Designing a nanobody against a bacterial GATA-type domain-containing protein

This site on a bacterial GATA-type domain-containing protein mixes acidic, basic and nonpolar side chains with exposed backbone, spread over helices and loops. A binder must cover the nonpolar parts while finding partners for the polar groups it shields from water.

Target sequence: MGHNDHMEDDGFNDFLQEVLNGESLEKATEGITKLVIDKGVNSLSEKQRYVFKRDVLDVYTIDGCTRCESPVPWSEMYAATDNGGLCNYCWHMSEKIKHE

Starting nanobody sequence: QVQLQESGGGLVQAGGSLRLSCAASGRTFSIASRGWYRQAPGKEREFVATIVGETLTFYADSVKGRFTISRDNAKNTVYLQMNSLKPEDTAVYYCAARVLDKSVPPGAGRKVTDYWGQGTQVTVSS

Here is the predicted structure of the unmutated complex.
């Protein structure tokens, strides 16, 4: 009997892995992030949840696309925090206009 | 600039329920997270619940299982459903939003601004 993180897979762990791969996190923050990937966010102590929210989630997530205001799926989230807050569709539209 | 307005507080007997609302306006796309804090008389403000994105939620241990944070994107509103209320839940409840300047890369000294509502009183009688 295995855990069911594939059934709940909305891309969140892949997003966290992108953050780990792309960012130089402080050692404690890195460890907490790896723990979330391994055991889920509910495994964190209250102090660890505070650090995770402050130093990972608040830093690398956005509430919605700056152009269309739609929620940004986890699969697009890391790119969105670096491209001015755009979902993939709006980013594509932005690049199309800029080329002209 | 983000403005936050709480509503839904009041007086309720122990075991009862209340639903708090927090409507956001202004440049809300820059919000990183939204949440609820509370402050009882003579105590420091304490964390209650937060929501990140649409579905990722965290709760203080003292409210877990009794309180539920949620959001309605069409109304730009975050809710706190409070069930099985206890006298210890008596406090002023504040909505909060954390805003980061996302045009600055994460490692380059991003500015952080926290916005707070004016608070709504919740009183739980025994």
């Amino acid at each position: 009997m295995g855990h069911n993180d594939h059934m709940e897979d909305d891309g969140f762990n892949d997003f966290l892995q992108e953050v780990l791969n792309g960012e130089s996190l402080e050692k404690a923050t890195e460890g907490i992030t790896k723990l979330v990937i391994d055991k889920g966010v509910n495994s964190l102590s209250e102090k660890q949840r505070y650090v995770f929210k402050r130093d990972v989630l608040d830093v690398y997530t956005i509430d919605g696309c700056t152009r269309c205001e739609s929620p940004v799926p986890w699969s697009e989230m890391y790119a969105a925090t670096d491209n001015g807050g755009l979902c993939n569709y709006c980013w594509h539209m932005s690049e199309k206009i800029k080329h002209e | 600039q983000v403005q936050l307005q709480e509503s839904g507080g009041g007086l309720v007997q122990a075991g009862g329920s209340l639903r708090l609302s927090c409507a956001a306006s202004g440049r809300t796309f820059s919000i990183a997270s939204r949440g609820w804090y509370r402050q009882a008389p003579g105590k420091e403000r304490e964390f209650v619940a937060t929501i990140v994105g649409e579905t990722l939620t965290f709760y203080a241990d003292s409210v877990k299982g009794r309180f539920t944070i949620s959001r309605d994107n069409a109304k730009n509103t975050v809710y706190l459903q409070m069930n099985s209320l206890k006298p210890e839940d008596t406090a002023v409840y504040y909505c909060a939003a954390r805003v980061l300047d996302k045009s600055v890369p994460p490692g380059a000294g991003r500015k952080v601004t926290d916005y707070w509502g004016q608070g709504t009183q919740v009183t739980v009688s025994s």

All structures and binding effects described here are computed rather than measured. Residues are numbered sequentially along each chain, without an antibody numbering scheme. Every edit is made in the binder, and each variant is built from and compared with the template, the best design so far.

1. Problem: V52 in CDR2 rests against target L57 and T61. Does V to L at position 52 make the nanobody bind better? Solution: No, it is predicted to bind worse, and the template stays. The variant has no reliable bound structure, so its contacts are unknown. Leucine is also nonpolar but reaches farther, and it may crowd a space that valine fits.

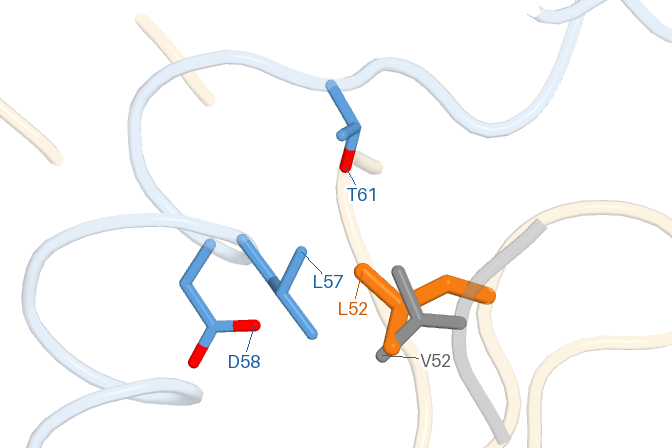
V to L at position 52, with the old side chain in gray, the new one in orange, and target L57, D58 and T61 in blue. Here and below, any dashes link polar atoms that lie close in one sampled model; the description keeps to bonds found in a majority of the models.

2. Problem: I31 in CDR1 lies against target D63, and their backbones share a hydrogen bond. Should we expect I to N at position 31 to leave binding intact, or change it? Solution: The prediction is a change for the worse, and the edit is dropped. The complex cannot be modelled with confidence. Asparagine has the same backbone groups, so the loss may reflect the missing nonpolar bulk or a shift in loop shape.

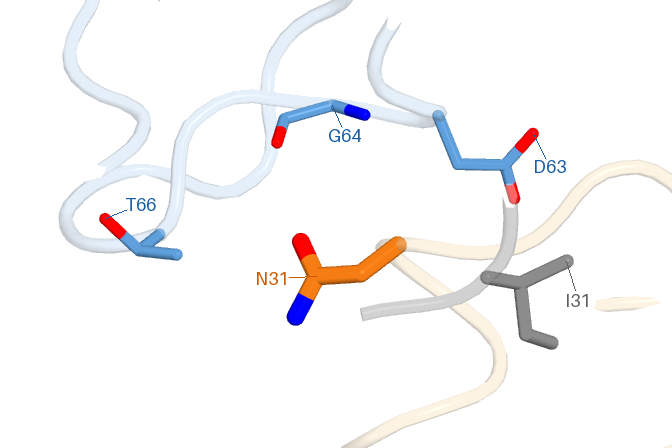
I to N at position 31, laid onto the template's pose beside target D63, G64 and T66.

3. Problem: This variant combines F to H at position 29, A to K at position 32 and K to L at position 102. In CDR1, F29 touches target T66 and A32 touches target D58. In CDR3, K102 meets target I62 and hydrogen bonds to the backbone of target T61. Is the variant worse at binding than the template? Solution: Yes, it is predicted to be worse and is set aside. No dependable pose emerges. Lysine may be too long for the space alanine occupies, but this variant alone cannot separate the edits.

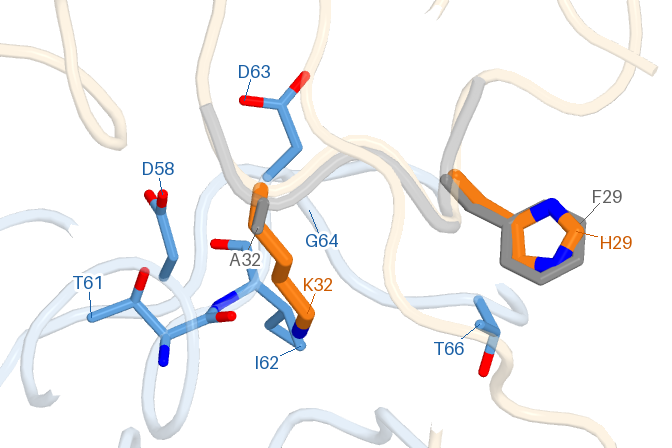
A to K at position 32 and F to H at position 29, laid onto the template's pose near target D58, D63 and T66.

4. Problem: Take V to I at position 52, K to D at position 102 and P to L at position 106. V52 touches target L57 and T61, K102 engages target T61 and I62, and P106 in CDR3 sits on target Y60. Is the result a better or a worse binder? Solution: A worse binder, by prediction, so the template stands. Its placement is uncertain, leaving no contacts to explain the loss. Adding a carboxylate near an already acidic stretch of the target is one possible cause.

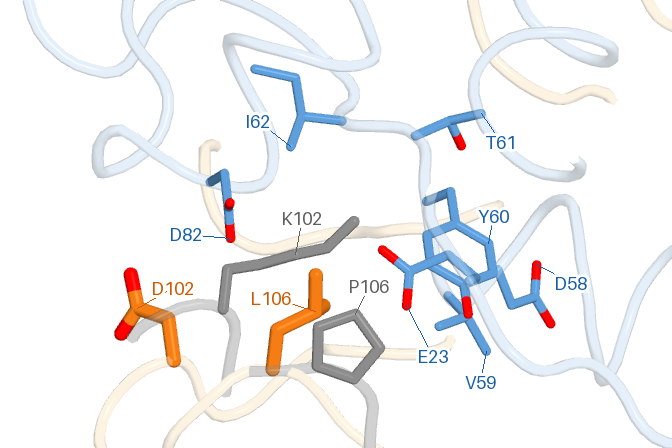
P to L at position 106 and K to D at position 102, laid onto the template's pose near target Y60, T61, I62 and D82.

5. Problem: I31 meets target D63 through packing and a backbone hydrogen bond. Does I to T at position 31 improve binding? Solution: No, computed binding is weaker, and isoleucine stays. There is no trustworthy pose to inspect. Threonine keeps isoleucine's branching but, like asparagine, is smaller and polar, which suggests that nonpolar bulk matters here.

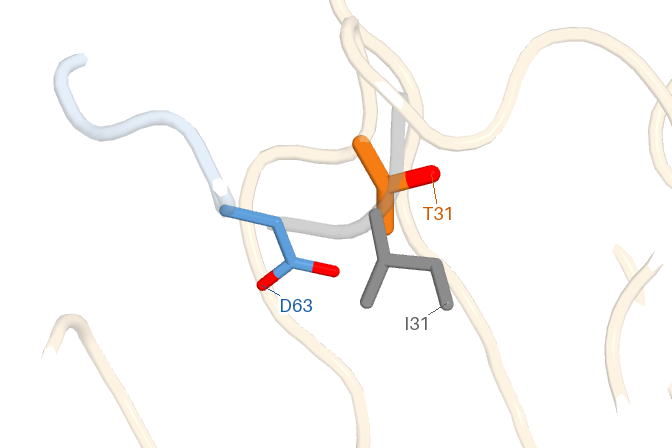
I to T at position 31, beside target D63.

6. Problem: Consider A to R at position 32, E to M at position 54 and K to Y at position 102. A32 touches target D58, E54 in CDR2 touches target P71, and K102 contacts target T61 and I62. Should we expect binding to hold or change? Solution: It is predicted to change for the worse, and none of the edits is kept. The binding arrangement is unresolved. Arginine could in principle pair with target D58 but may lack room, and the other edits may also contribute.

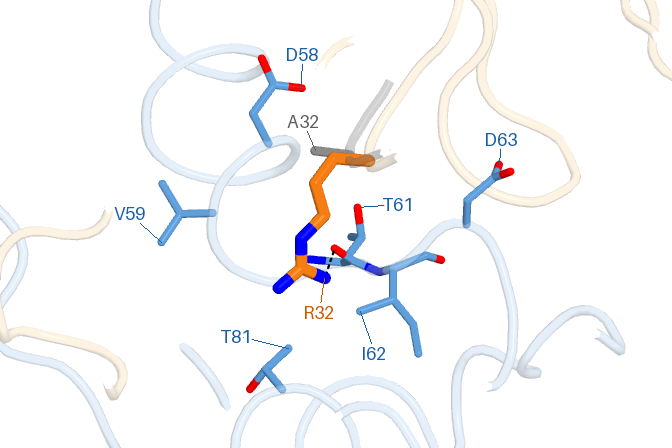
A to R at position 32, near target D58, T61 and D63.

7. Problem: K102 lies against target I62 and hydrogen bonds to the backbone of target T61. Is a variant with only K to L at position 102 worse than the template? Solution: No, it is predicted to be far better and becomes the template. L102 gives up the hydrogen bond and nestles against target I62 and G84, while binder L100 loses contact with target D58. Leucine probably covers this patch without the cost of pulling a charge out of water. The same edit appears in variant 3, which points to one or both CDR1 edits as the trouble there.

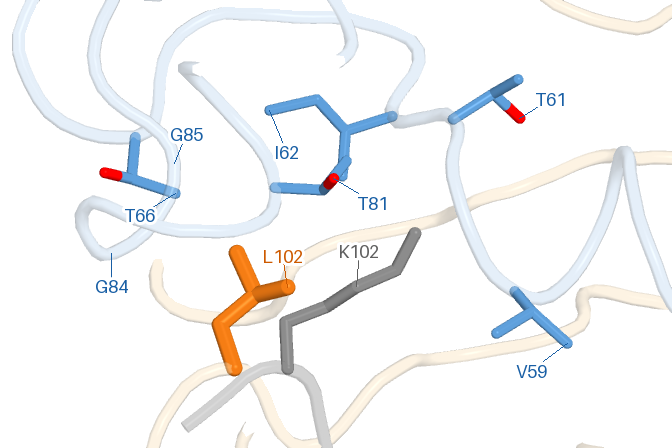
K to L at position 102, near target T61, I62 and G84.

8. Problem: R98 in CDR3 presses against target D58 and forms a salt bridge with it, but also lies near the positive target K53. Does R to V at position 98 give a better or a worse binder? Solution: A better binder is predicted, and the edit joins the template. V98 still touches target D58. Target N4 gains a contact with binder L56 and a hydrogen bond with the backbone of binder T57. Relief from charge repulsion, perhaps with these added contacts, seems to outweigh the lost salt bridge.

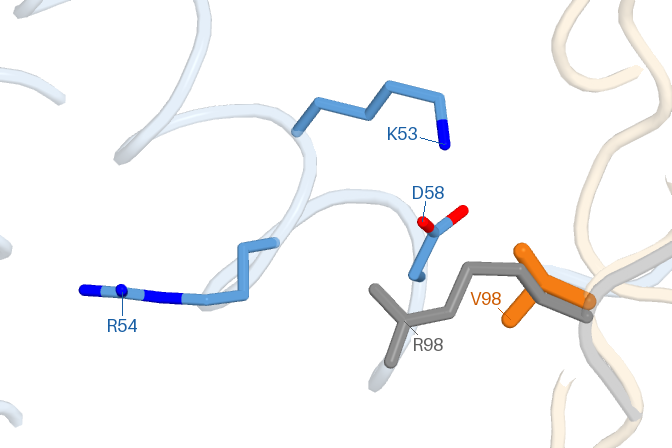
R to V at position 98, near target K53, R54 and D58.

9. Problem: This variant has F to T at position 29, A to S at position 32 and F to L at position 58. F29 touches target T66, and A32 touches target D58 while its backbone bonds to target T61. F58 in CDR2 spans target V41, R49, F52 and L57. Do these edits improve binding? Solution: Yes, predicted binding goes up, and all three are carried forward. T29 keeps the contact with target T66, while L58 retains only target V41. S32 hydrogen bonds to the backbone of target L57, D58 and T61, and to the T61 side chain. Elsewhere, binder F47 meets target K53 and binder T55 bonds to target D10 and W74. The contacts with target N4 disappear, as does the bond from binder S33 to target K53. Serine's small hydroxyl plausibly satisfies exposed backbone, but no edit can take sole credit.

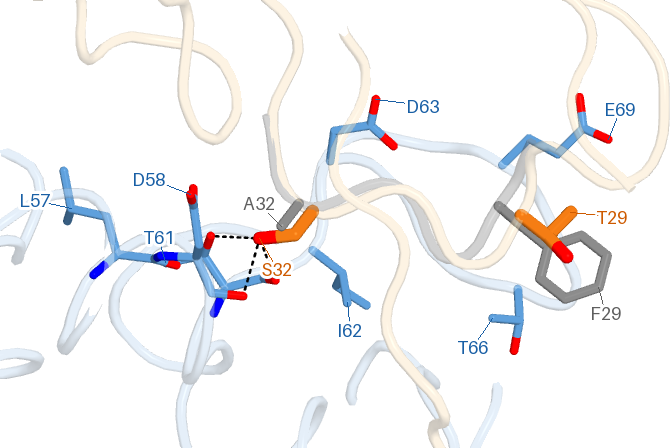
A to S at position 32 and F to T at position 29, near target L57, D58, T61 and T66.

10. Problem: P106 now rests on target Y60 and D82. Should we expect P to R at position 106 to leave binding intact, or change it? Solution: Predicted binding is left intact, and the template keeps proline. R106 retains both neighbors, forms a salt bridge with target E23 and hydrogen bonds to target Y78, T81 and D82. Binder R110 loses its bond to the backbone of target V59. That loss and the cost of ordering a flexible side chain may cancel the gains.

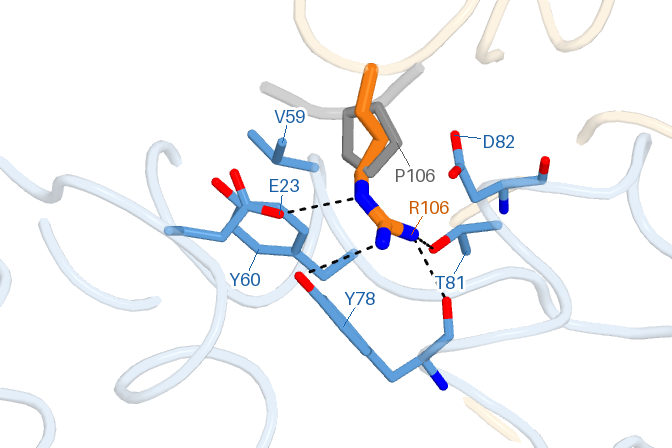
P to R at position 106, near target E23, Y60, Y78, T81 and D82.

11. Problem: T55 in CDR2 hydrogen bonds to target D10 and W74. Is the variant with T to S at position 55 worse than the template? Solution: No, their computed binding is comparable, and threonine stays. S55 keeps only the bond to target D10, suggesting that the methyl group and the bond to target W74 add little.

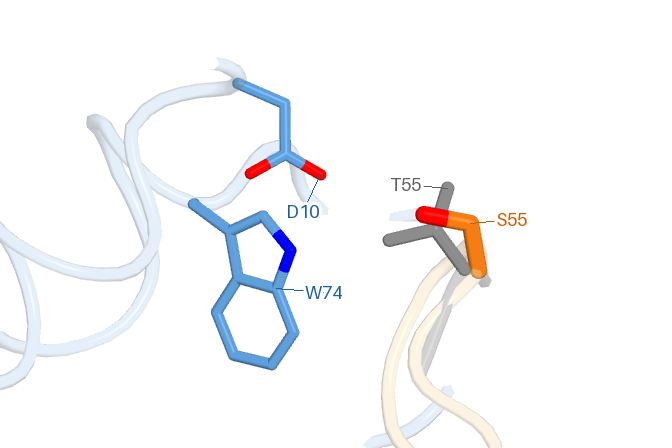
T to S at position 55, beside target D10 and W74.

12. Problem: E54 leans on target P71. Does E to D at position 54 make a better or a worse binder? Solution: Neither; it is predicted to stay comparable, and the template is unchanged. The shorter acid still reaches target P71, so the extra length of glutamate appears unnecessary.

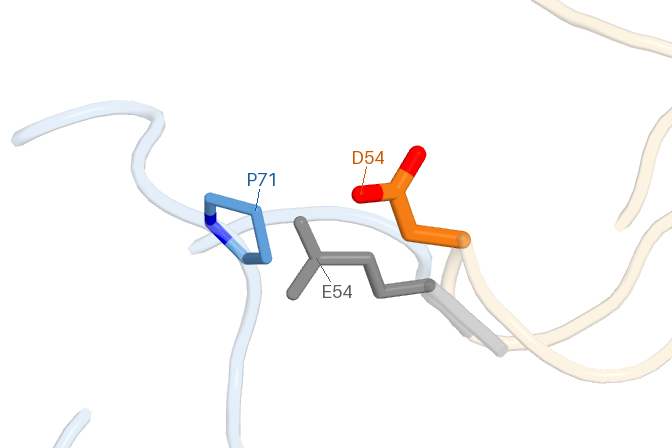
E to D at position 54, beside target P71.

13. Problem: E to S at position 54 removes the charge from the residue touching target P71. Does it strengthen binding? Solution: No, modelled binding stays about the same, and glutamate remains. S54 only grazes target D63 and P71, and binder T55 loses its bond to target D10. Neither that bond nor close packing at position 54 seems essential.

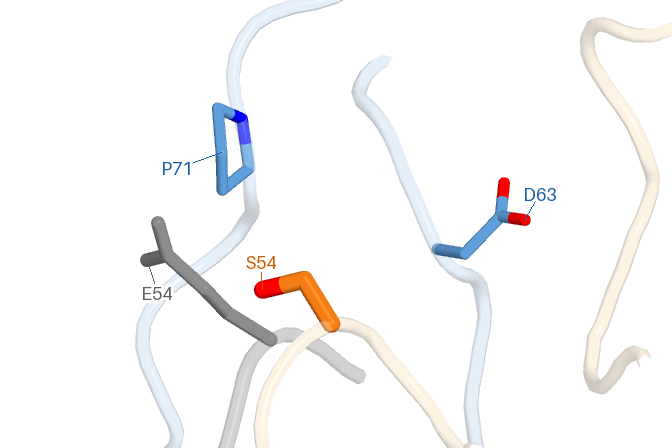
E to S at position 54, near target D63 and P71.

14. Problem: T29 sits against target T66. Should we expect T to Q at position 29 to preserve binding, or alter it? Solution: Binding is predicted to be preserved, and the template keeps threonine. Q29 makes the same contact, while binder S32 loses its bond to the backbone of target L57. The position apparently has room for a longer polar side chain.

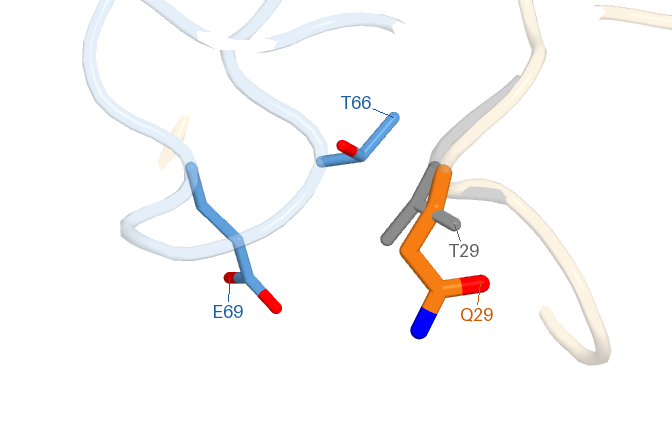
T to Q at position 29, near target T66 and E69.

15. Problem: E to R at position 54 reverses the charge of the residue resting on target P71. Is this variant worse than the template? Solution: No, they are comparable in the prediction, and the edit is not kept. R54 still touches target P71, forms a salt bridge with target D63 and bonds to the backbone of target D63 and E69. Binder R71 loses its bond to the backbone of target D63, and binder T55 its bond to target D10. The new interactions may simply replace old ones.

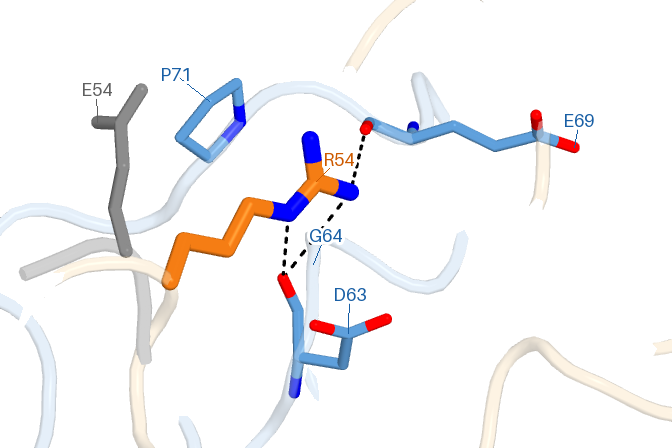
E to R at position 54, near target D63, E69 and P71.

16. Problem: Combine I to W at position 31, S to E at position 32 and L to Y at position 100. I31 pairs with target D63, S32 bonds to target L57, D58 and T61, and L100 in CDR3 touches target V59. Is this a better or a worse binder? Solution: A far worse binder is predicted, and the template stands. W31 keeps the contacts with target D63, while Y100 touches target D58 and V59 and bonds to the backbone of target T61. E32 loses serine's side-chain hydrogen bonds and puts an acid against target D58. Binder F47 also leaves target K53, and binder R71 loses its bond to the backbone of target D63. Glutamate is the likeliest cause, though it is not tested alone.

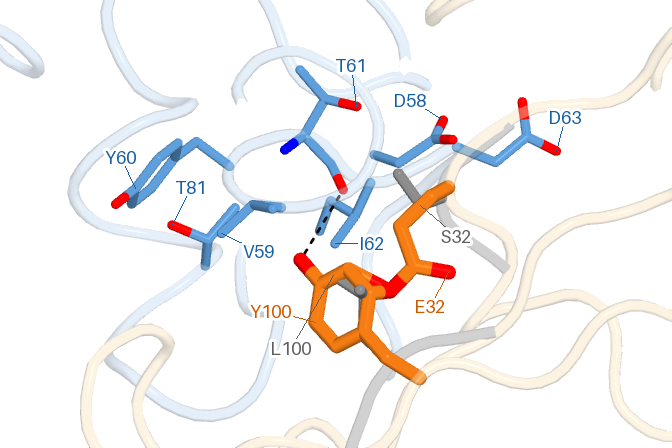
S to E at position 32 and L to Y at position 100, near target D58, V59 and T61.

17. Problem: Take T to A at position 29, L to V at position 100 and R to I at position 110. T29 touches target T66, L100 touches target V59, and R110 in CDR3 bonds to the backbone of target V59 and T81. Do these edits make the nanobody bind better? Solution: No, it is predicted to bind far worse, and they are dropped. No reliable complex is available to explain why. Isoleucine cannot supply arginine's side-chain hydrogen bonds, and the two other, shorter residues may lose packing.

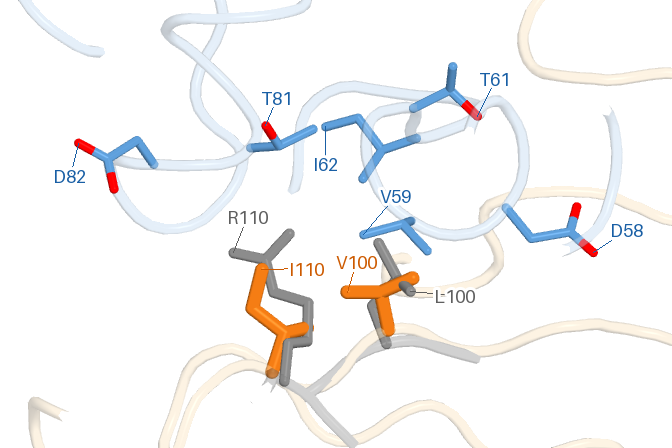
R to I at position 110 and L to V at position 100, laid onto the template's pose near target D58, V59 and T81.

The best design overall is variant 9, which has a confidently modelled interface and is predicted to bind far better than the start. It differs from the start by T29, S32, L58, V98 and L102.

Final nanobody sequence: QVQLQESGGGLVQAGGSLRLSCAASGRTTSISSRGWYRQAPGKEREFVATIVGETLTLYADSVKGRFTISRDNAKNTVYLQMNSLKPEDTAVYYCAAVVLDLSVPPGAGRKVTDYWGQGTQVTVSS

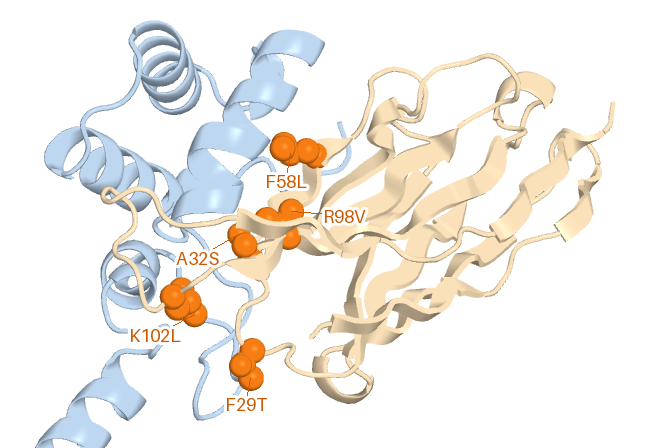
The whole final complex, with the target in pale blue, the binder in pale orange and the side chains that differ from the start as orange spheres.

The predictions favor a binder that grips the target from L57 to D63 with nonpolar side chains and well-placed hydrogen bonds. Single edits support leucine over lysine at binder position 102, valine over arginine at 98, valine over leucine at 52, and isoleucine over smaller polar residues at 31. T29, S32 and L58 are favored as a group. Binder R110 bonds to the target backbone and R34 and R71 form salt bridges with target D63, though their individual contributions are untested.

Binder positions 29, 54, 55 and 106 tolerate the single edits tried, and extra salt bridges at 54 or 106 bring no predicted gain. The combined variants suggest, less firmly, avoiding long charged side chains at position 32 and giving up R110 together with the packing residues at 29 and 100.